Reshaping a minibinder against an SCP2 domain

The surface this binder covers is built around a helix near the start of the target chain, together with a second helical stretch, nearby loops and the chain's last residue. The target is an SCP2 sterol-binding domain-containing protein from Thermomonosporaceae, possibly just one domain of it, and the binder is a helical miniprotein of 75 residues. Every structure and binding effect described here is computed, and nothing is measured.

Target sequence: MTAPRPGEAVTAESVAMAFRTTYRPEAARGATVGYEVRMGDFTLRLQLTGGDLAVGAGPHPAPDPVIERLADQGVHALMTGAKTPDQALADGTVRVEGDPGLLHRFVETFRF

Starting binder sequence: MKLTKRNKEFKKQAKEEFPNATEKEIDLLVKFEIKFKKAISKGMSPKEFVRSFKKSNNKDLGKPVKAFQQALLLL

Folding the sequences together gives this model.
């Protein structure tokens, strides 16, 4: 397979739209959580409020947690179930600032 | 197909992200997203669905669908 064509750029807004697509509202269980997700040059905010999801590009104003992807495809590994949250934290695939239990909720809520 | 409130919000975001896209291109993106969600919920991988959608639809998916597919595969 050939590489993607030059000039086809992925934007933070497109990635935010992709997170909305993976959202499983039944798994959110009515929680209120303000995620900030850092994926290389992309920063996204994902706000859960009573089963509603707001997504956007840029930092969350008051996040808990901040999830930072450290390894290539680290968020993908979480979202497919290839790595558990505990595995990803232990091996440096991602870093979490704030409540690490909210990373577990993240993978239940945003999953392929 | 008929659009829910959530699907209307996705369409609004798509128009903002792809302001030069035709209505046909935006409609195809919305259709792709809806079918992607159903396929993933049934256990199909993102890569498998992206491939199958291209094979079973038209050969020119347009920039919005192609860009969104790349965003989904980046996740």
């Amino acid at each position: 397979m050939t590489a993607p064509r030059p000039g086809e750029a992925v934007t933070a807004e497109s990635v935010a739209m992709a997170f909305r697509t993976t959202y499983r509202p039944e798994a959110a269980r009515g929680a209120t959580v303000g995620y900030e997700v850092r994926m290389g040059d992309f920063t996204l905010r994902l706000q859960l409020t009573g089963g509603d999801l707001a997504v956007g590009a840029g930092p969350h104003p008051a996040p808990d947690p901040v999830i930072e992807r450290l390894a290539d495809q680290g968020v993908h590994a979480l979202m497919t179930g290839a790595k558990t949250p505990d595995q990803a934290l232990a091996d440096g695939t991602v870093r979490v600032e704030g409540d690490p239990g909210l990373l577990h909720r993240f993978v239940e809520t945003f999953r392929f | 197909m008929k659009l829910t409130k959530r699907n209307k919000e996705f369409k609004k975001q798509a128009k903002e992200e792809f302001p030069n896209a035709t209505e046909k291109e935006i409609d195809l993106l919305v259709k792709f997203e809806i079918k992607f969600k159903k396929a993933i919920s049934k256990g199909m991988s993102p890569k498998e669905f992206v491939r199958s959608f291209k094979k079973s639809n038209n050969k020119d998916l347009g920039k919005p669908v192609k860009a969104f597919q790349q965003a989904l595969l980046l996740l």

At the outset, the binder's first, second and fourth helices gather around the target helix that carries Ser14, Met17, Ala18 and Thr21. Binder residues Phe36, Ile40 and Pro46 lie against the target's terminal Phe112. Each round makes substitutions in the incumbent, the best design so far, and is judged against it.

Round 1. E33T and L75W together give a far poorer predicted binder. In the incumbent, Glu33 of the binder's second helix hydrogen-bonds to target Thr21, while the terminal Leu75 nestles among target Ala18, Phe19, Met39, Met79 and Phe112. The variant cannot be placed reliably on the target, so its contacts are unknown. Threonine may be too short to reach Thr21, and tryptophan may be too bulky for the leucine's niche, but the two effects cannot be separated.

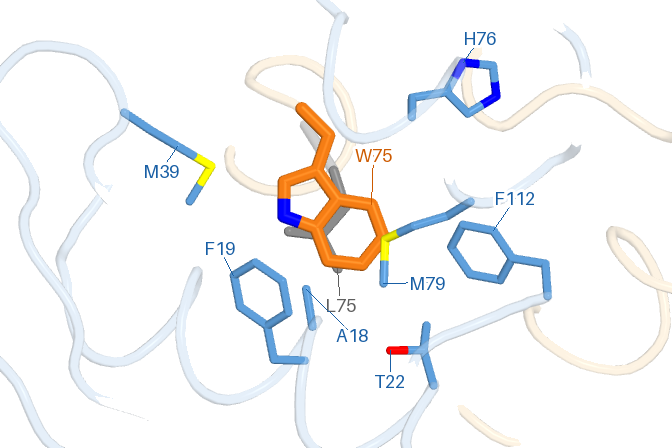
L75W is shown near target Ala18, Phe19, Met39, Met79 and Phe112, with the old side chain gray, the new one orange and target residues blue, as in all the close-ups. Dashes in these pictures mark polar contacts in a single prediction; the description keeps to bonds found in a majority of the models.

Round 2. With E17L and E33K, predicted affinity decreases. Glu17, in the binder's first helix, hydrogen-bonds to target Thr11 and Ser14, though it sits near the like-charged Glu13. Leucine gives up those bonds and leans on target Met17. Lys33 still touches Thr21 but without the hydrogen bond, and binder Phe36 loses touch with that threonine. Both substitutions remove polar links, which plausibly costs more than the new nonpolar contact returns.

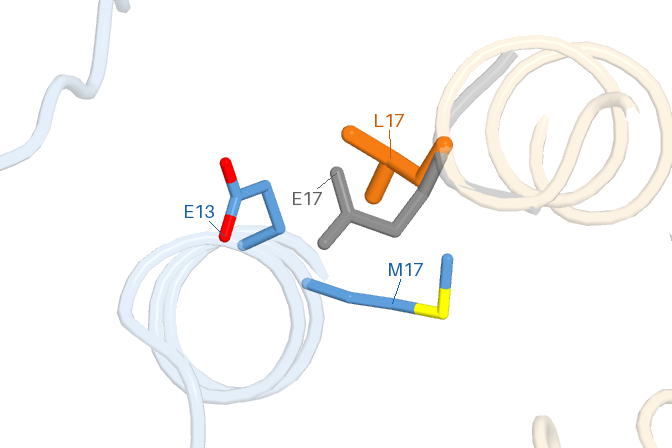
E17L is shown with target Glu13 and Met17, the old binder superimposed on the new pose.

Round 3. A67E and F68M, both in the fourth helix, raise computed binding sharply. Ala67 has no lasting contact, whereas Glu67 reaches target Thr11 and hydrogen-bonds to it, despite coming near Glu13. Met68 covers the same target residues as the phenylalanine, Met17, Ala18 and Thr21, with a slimmer, more flexible side chain. Elsewhere, binder Glu17 forms a salt bridge with target Arg20 and no longer crowds Glu13, while binder Gln13 trades its hydrogen bond to Arg20 for packing. The new polar links, an easier fit at position 68, or both could account for the gain. This variant becomes the incumbent, and both substitutions carry forward.

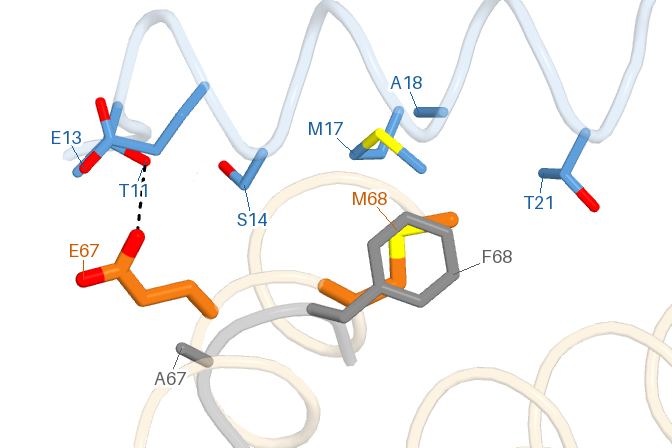
F68M and A67E are shown with target Thr11, Glu13, Ser14, Met17, Ala18 and Thr21.

Round 4. L73K is predicted to be very harmful. Leu73, near the end of the fourth helix, engages target Gln73 through a backbone hydrogen bond, and the lysine variant has no dependable binding pose. Lysine could make the same backbone bond, so the contacts do not explain the loss. The leucine may help hold the binder's own helices in place.

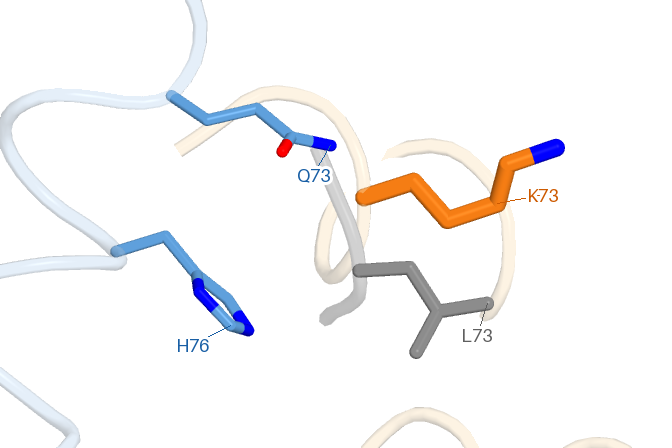
L73K is shown with target Gln73 and His76.

Round 5. The L74V variant is predicted to bind worse. In the incumbent, Leu74 at the tip of the fourth helix rests on target Gln73. Valine meets target Val10 instead, and binder Phe18 loses contact with Ser14. Valine is shorter and branches next to the backbone, which suits a helix less well, so it may alter how the binder's tail lies.

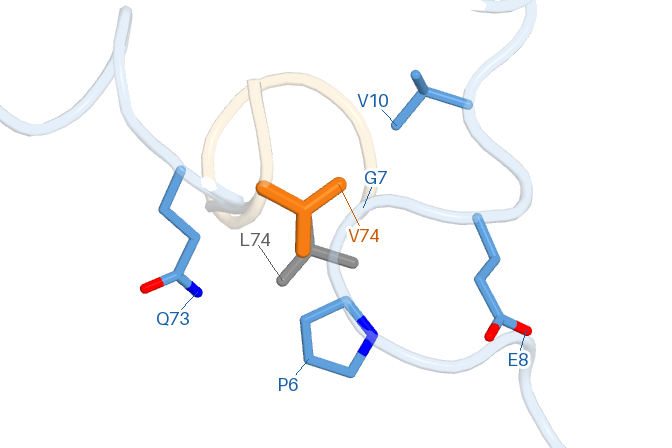
L74V is shown with target Pro6, Gly7, Glu8, Val10 and Gln73.

Round 6. K38E leaves computed binding about where it is. Neither lysine nor glutamate at this second-helix position makes a persistent contact with the target, which is probably why a full charge reversal is tolerated. The incumbent keeps Lys38.

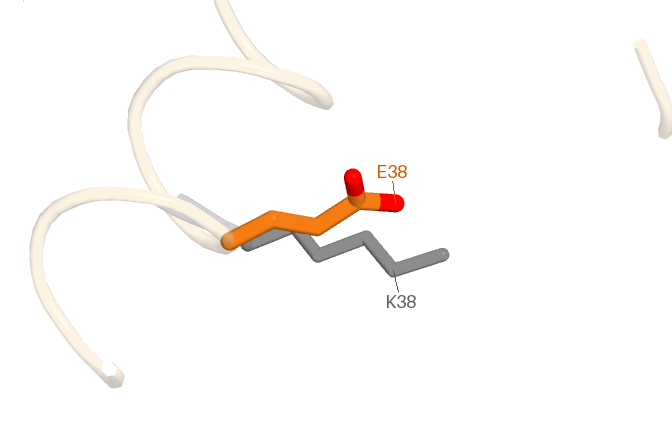
K38E is shown, with no target residue near enough to be drawn.

Round 7. L29F makes a better predicted binder. Leu29, in the second helix, does not hold any contact with the target, but the larger phenylalanine reaches Met17, joining binder Phe10, Gln13 and Met68 around it. Aromatic rings pack well against methionine's sulfur-containing side chain, and covering it more fully seems to outweigh the contacts lost between binder Phe18 and target Ser14 and between binder Leu72 and target Ala18. The new incumbent carries L29F along with A67E and F68M.

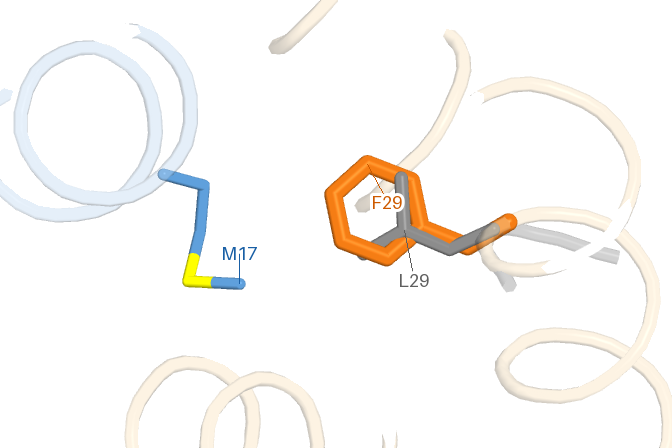
L29F is shown with target Met17.

Round 8. When K38E is combined with L74V, computed binding goes down. Position 38 again stays clear of the target. Leu74 in this incumbent lies on target Gln73 and makes a backbone hydrogen bond to Arg69, whereas valine only grazes those residues, Val10 and His76. Given how each substitution fares alone on the previous incumbent, the valine is the likelier cause.

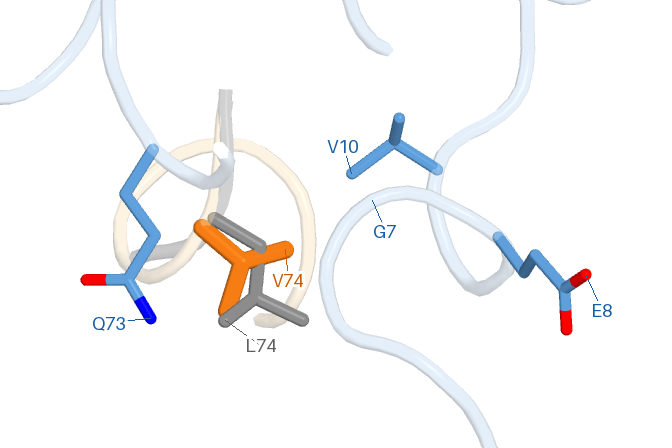
L74V is shown with target Gly7, Glu8, Val10 and Gln73.

Round 9. A71V brings a large decrease in predicted affinity. Ala71 presses the fourth helix against target Ser14 and Val15. Valine keeps both contacts and adds Val10, and binder Leu75 picks up Met39. However, binder Met68 comes off Thr21, and Leu74 lets go of Arg69 and Gln73. The extra methyl groups appear to wedge the helix out of position, a reminder that a side chain can touch more of the target while fitting less well.

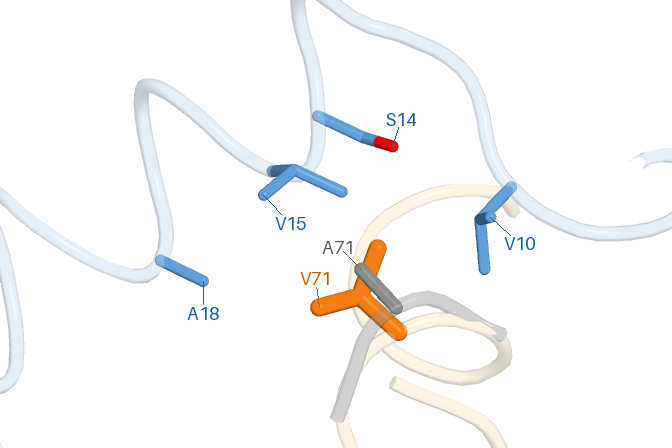
A71V is shown with target Val10, Ser14, Val15 and Ala18.

Round 10. With Q13V, the design is predicted to bind much worse. Gln13, in the first helix, spans target Met17 and Arg20, while the shorter valine touches only Arg20. The damage spreads: binder Glu33 loses its hydrogen bond to Thr21, Glu67 its packing on Thr11, and Leu74 its contact with Gln73. This suggests that glutamine helps set how the whole binder sits.

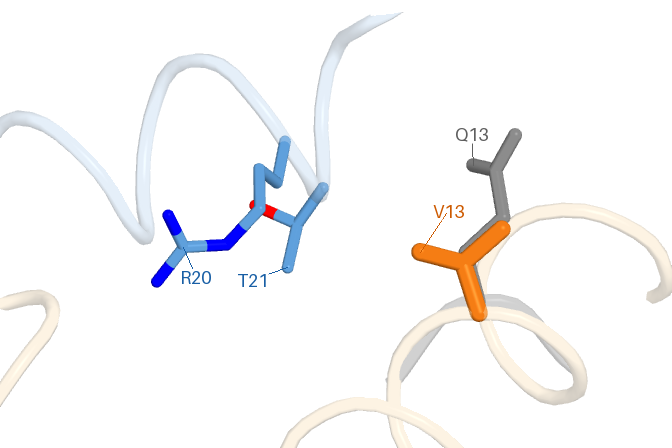
Q13V is shown with target Arg20 and Thr21, the old binder overlaid on the new pose.

Round 11. The pair E9Q and K37E is predicted to be strongly harmful. Binder position 9 stays off the target with either residue, and Lys37 only brushes Thr21, a contact glutamate lacks. Yet binder Phe10 and Gln13 leave target Met17 and Phe18 leaves Glu13, while Leu75 gains Met39 and Phe112. Both sites are peripheral, so their own contacts hardly explain this rearrangement, and this round cannot assign it to either.

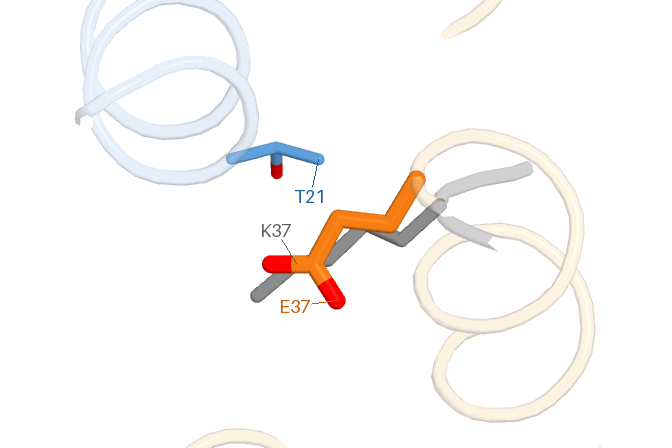
K37E is shown with target Thr21.

Round 12. L74V, alone on the present incumbent, yields a poorer predicted binder. The leucine's backbone bond to target Arg69 and its packing on Gln73 give way to faint touches scattered over Arg5, Pro6, Glu8, Val10, Arg69, Gln73 and His76. The valine seems to find no settled place, and it can account for the decline in round 8 without K38E.

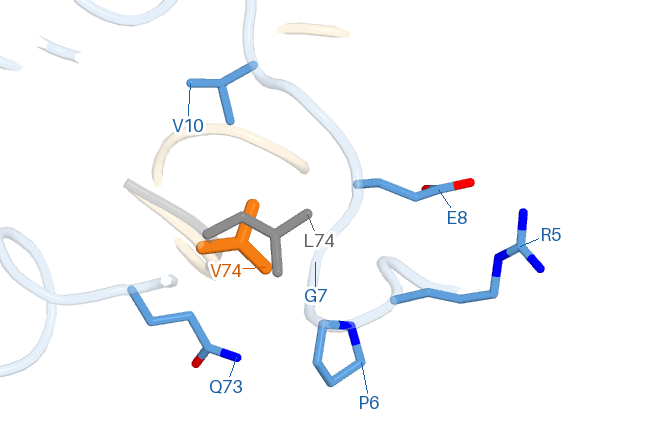
L74V is shown with target Arg5, Pro6, Gly7, Glu8, Val10 and Gln73.

Round 13. Predicted affinity decreases with Q13V and L74V together. Val13 here touches both target Met17 and Arg20, and Val74 shifts from Arg69 and Gln73 to Val10. Binder Lys37 settles on Thr21, but Glu33 again loses its hydrogen bond there, a change shared by both Val13 variants. The decline is milder than with Q13V alone, so the effects do not simply add up; the retained Met17 contact may soften it.

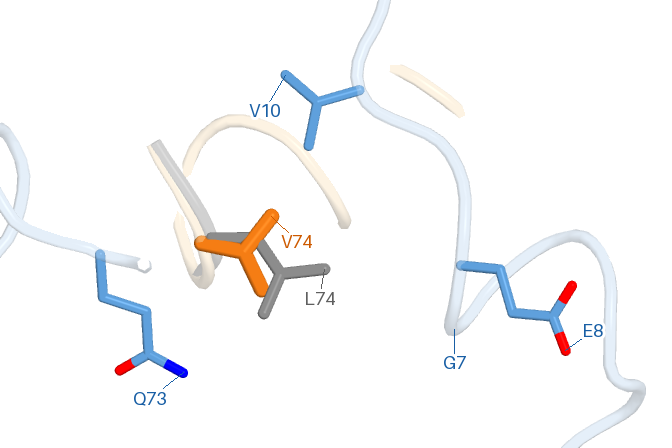
L74V is shown with target Gly7, Glu8, Val10 and Gln73.

Round 14. Under K37E alone, computed binding goes down steeply. No trustworthy pose emerges, and the lysine's light touch on target Thr21 is too little to explain that. One possibility is that Lys37 balances the charge of binder Glu33, one helical turn away, where a second glutamate would repel it. This substitution could therefore be enough to explain round 11.

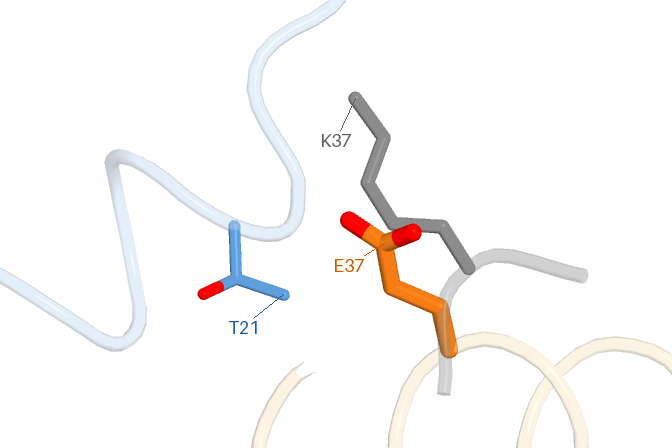
K37E is shown with target Thr21.

Round 15. The F10Y variant is a much poorer predicted binder. Phe10, in the first helix, lies against target Met17, and with tyrosine the binder's placement becomes uncertain. The only addition is a hydroxyl group, which may lack room or a hydrogen-bond partner in these nonpolar surroundings.

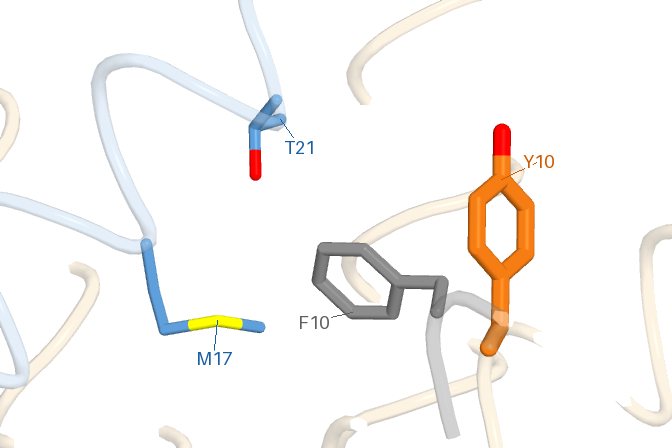
F10Y is shown with target Met17 and Thr21.

Round 16. Q70R is predicted to be essentially harmless. Glutamine and arginine at this fourth-helix position both skim target Ala9 and Val10. Binder Leu75 exchanges its backbone bond to Arg69 for backbone bonds to Gly74 and His76, with no evident net benefit. Position 70 seems to sit at the rim, where either long polar side chain will do, and the incumbent keeps Gln70.

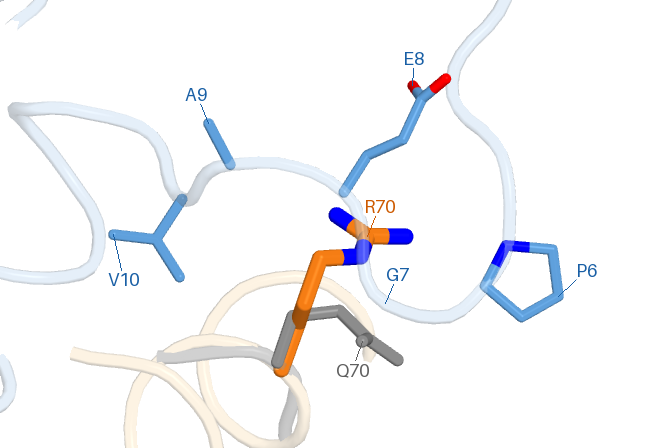
Q70R is shown with target Pro6, Gly7, Glu8, Ala9 and Val10.

Round 17. With F36L, the design is predicted to bind far worse. Phe36, in the second helix, bridges target Thr21 and Phe112, and the leucine variant finds no convincing pose. Leucine is also hydrophobic, so the ring's size and flat shape are probably what matter for filling this space.

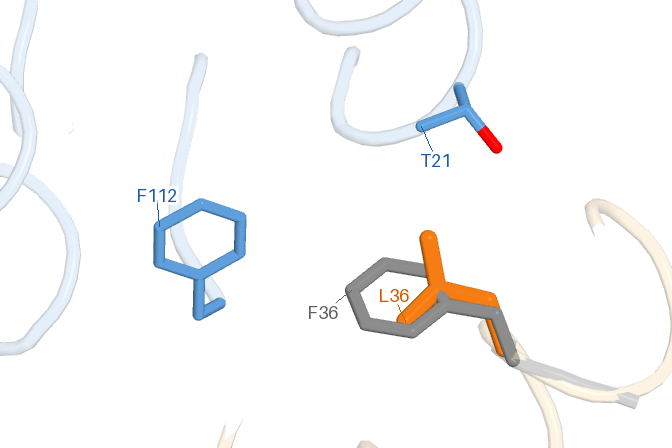
F36L is shown with target Thr21 and Phe112, the variant placed on the earlier design's pose.

The best design overall is the incumbent from round 7, carrying L29F, A67E and F68M. It is a far better predicted binder than the starting design, and its interface is modelled with confidence.

Final binder sequence: MKLTKRNKEFKKQAKEEFPNATEKEIDLFVKFEIKFKKAISKGMSPKEFVRSFKKSNNKDLGKPVKEMQQALLLL

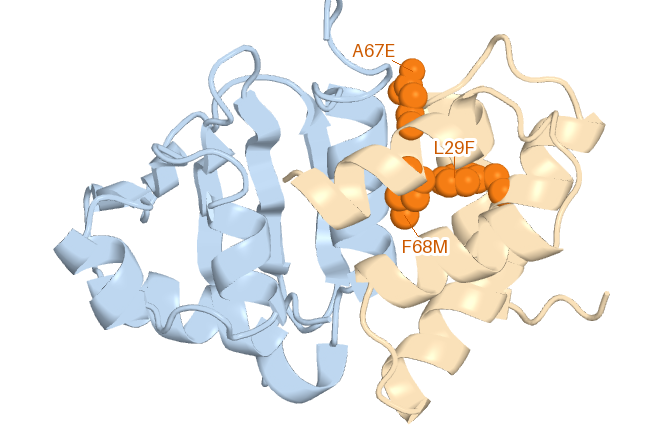
The final complex is shown with the target pale blue, the binder pale orange and the side chains that differ from the start as orange spheres.

For this target, the predictions favor close nonpolar cover of Met17, supplied by binder Phe10, Phe29 and Met68, with the long Gln13 alongside. They favor an aromatic ring at binder position 36, between target Thr21 and Phe112, and a small alanine at 71 against Ser14 and Val15. Around this core, the preferred design uses glutamates: Glu17 pairs with target Arg20, Glu33 bonds to Thr21 and Glu67 to Thr11. The evidence for these, and for Met68 and Leu75, comes only from paired substitutions.

The predictions also favor keeping Lys37 and the leucines at 73 and 74, while positions 38 and 70 tolerate the polar swaps tried. The changes to avoid are valine at 13, 71 or 74, a hydroxyl on the ring at 10, the smaller leucine at 36, a negative charge at 37 and lysine at 73.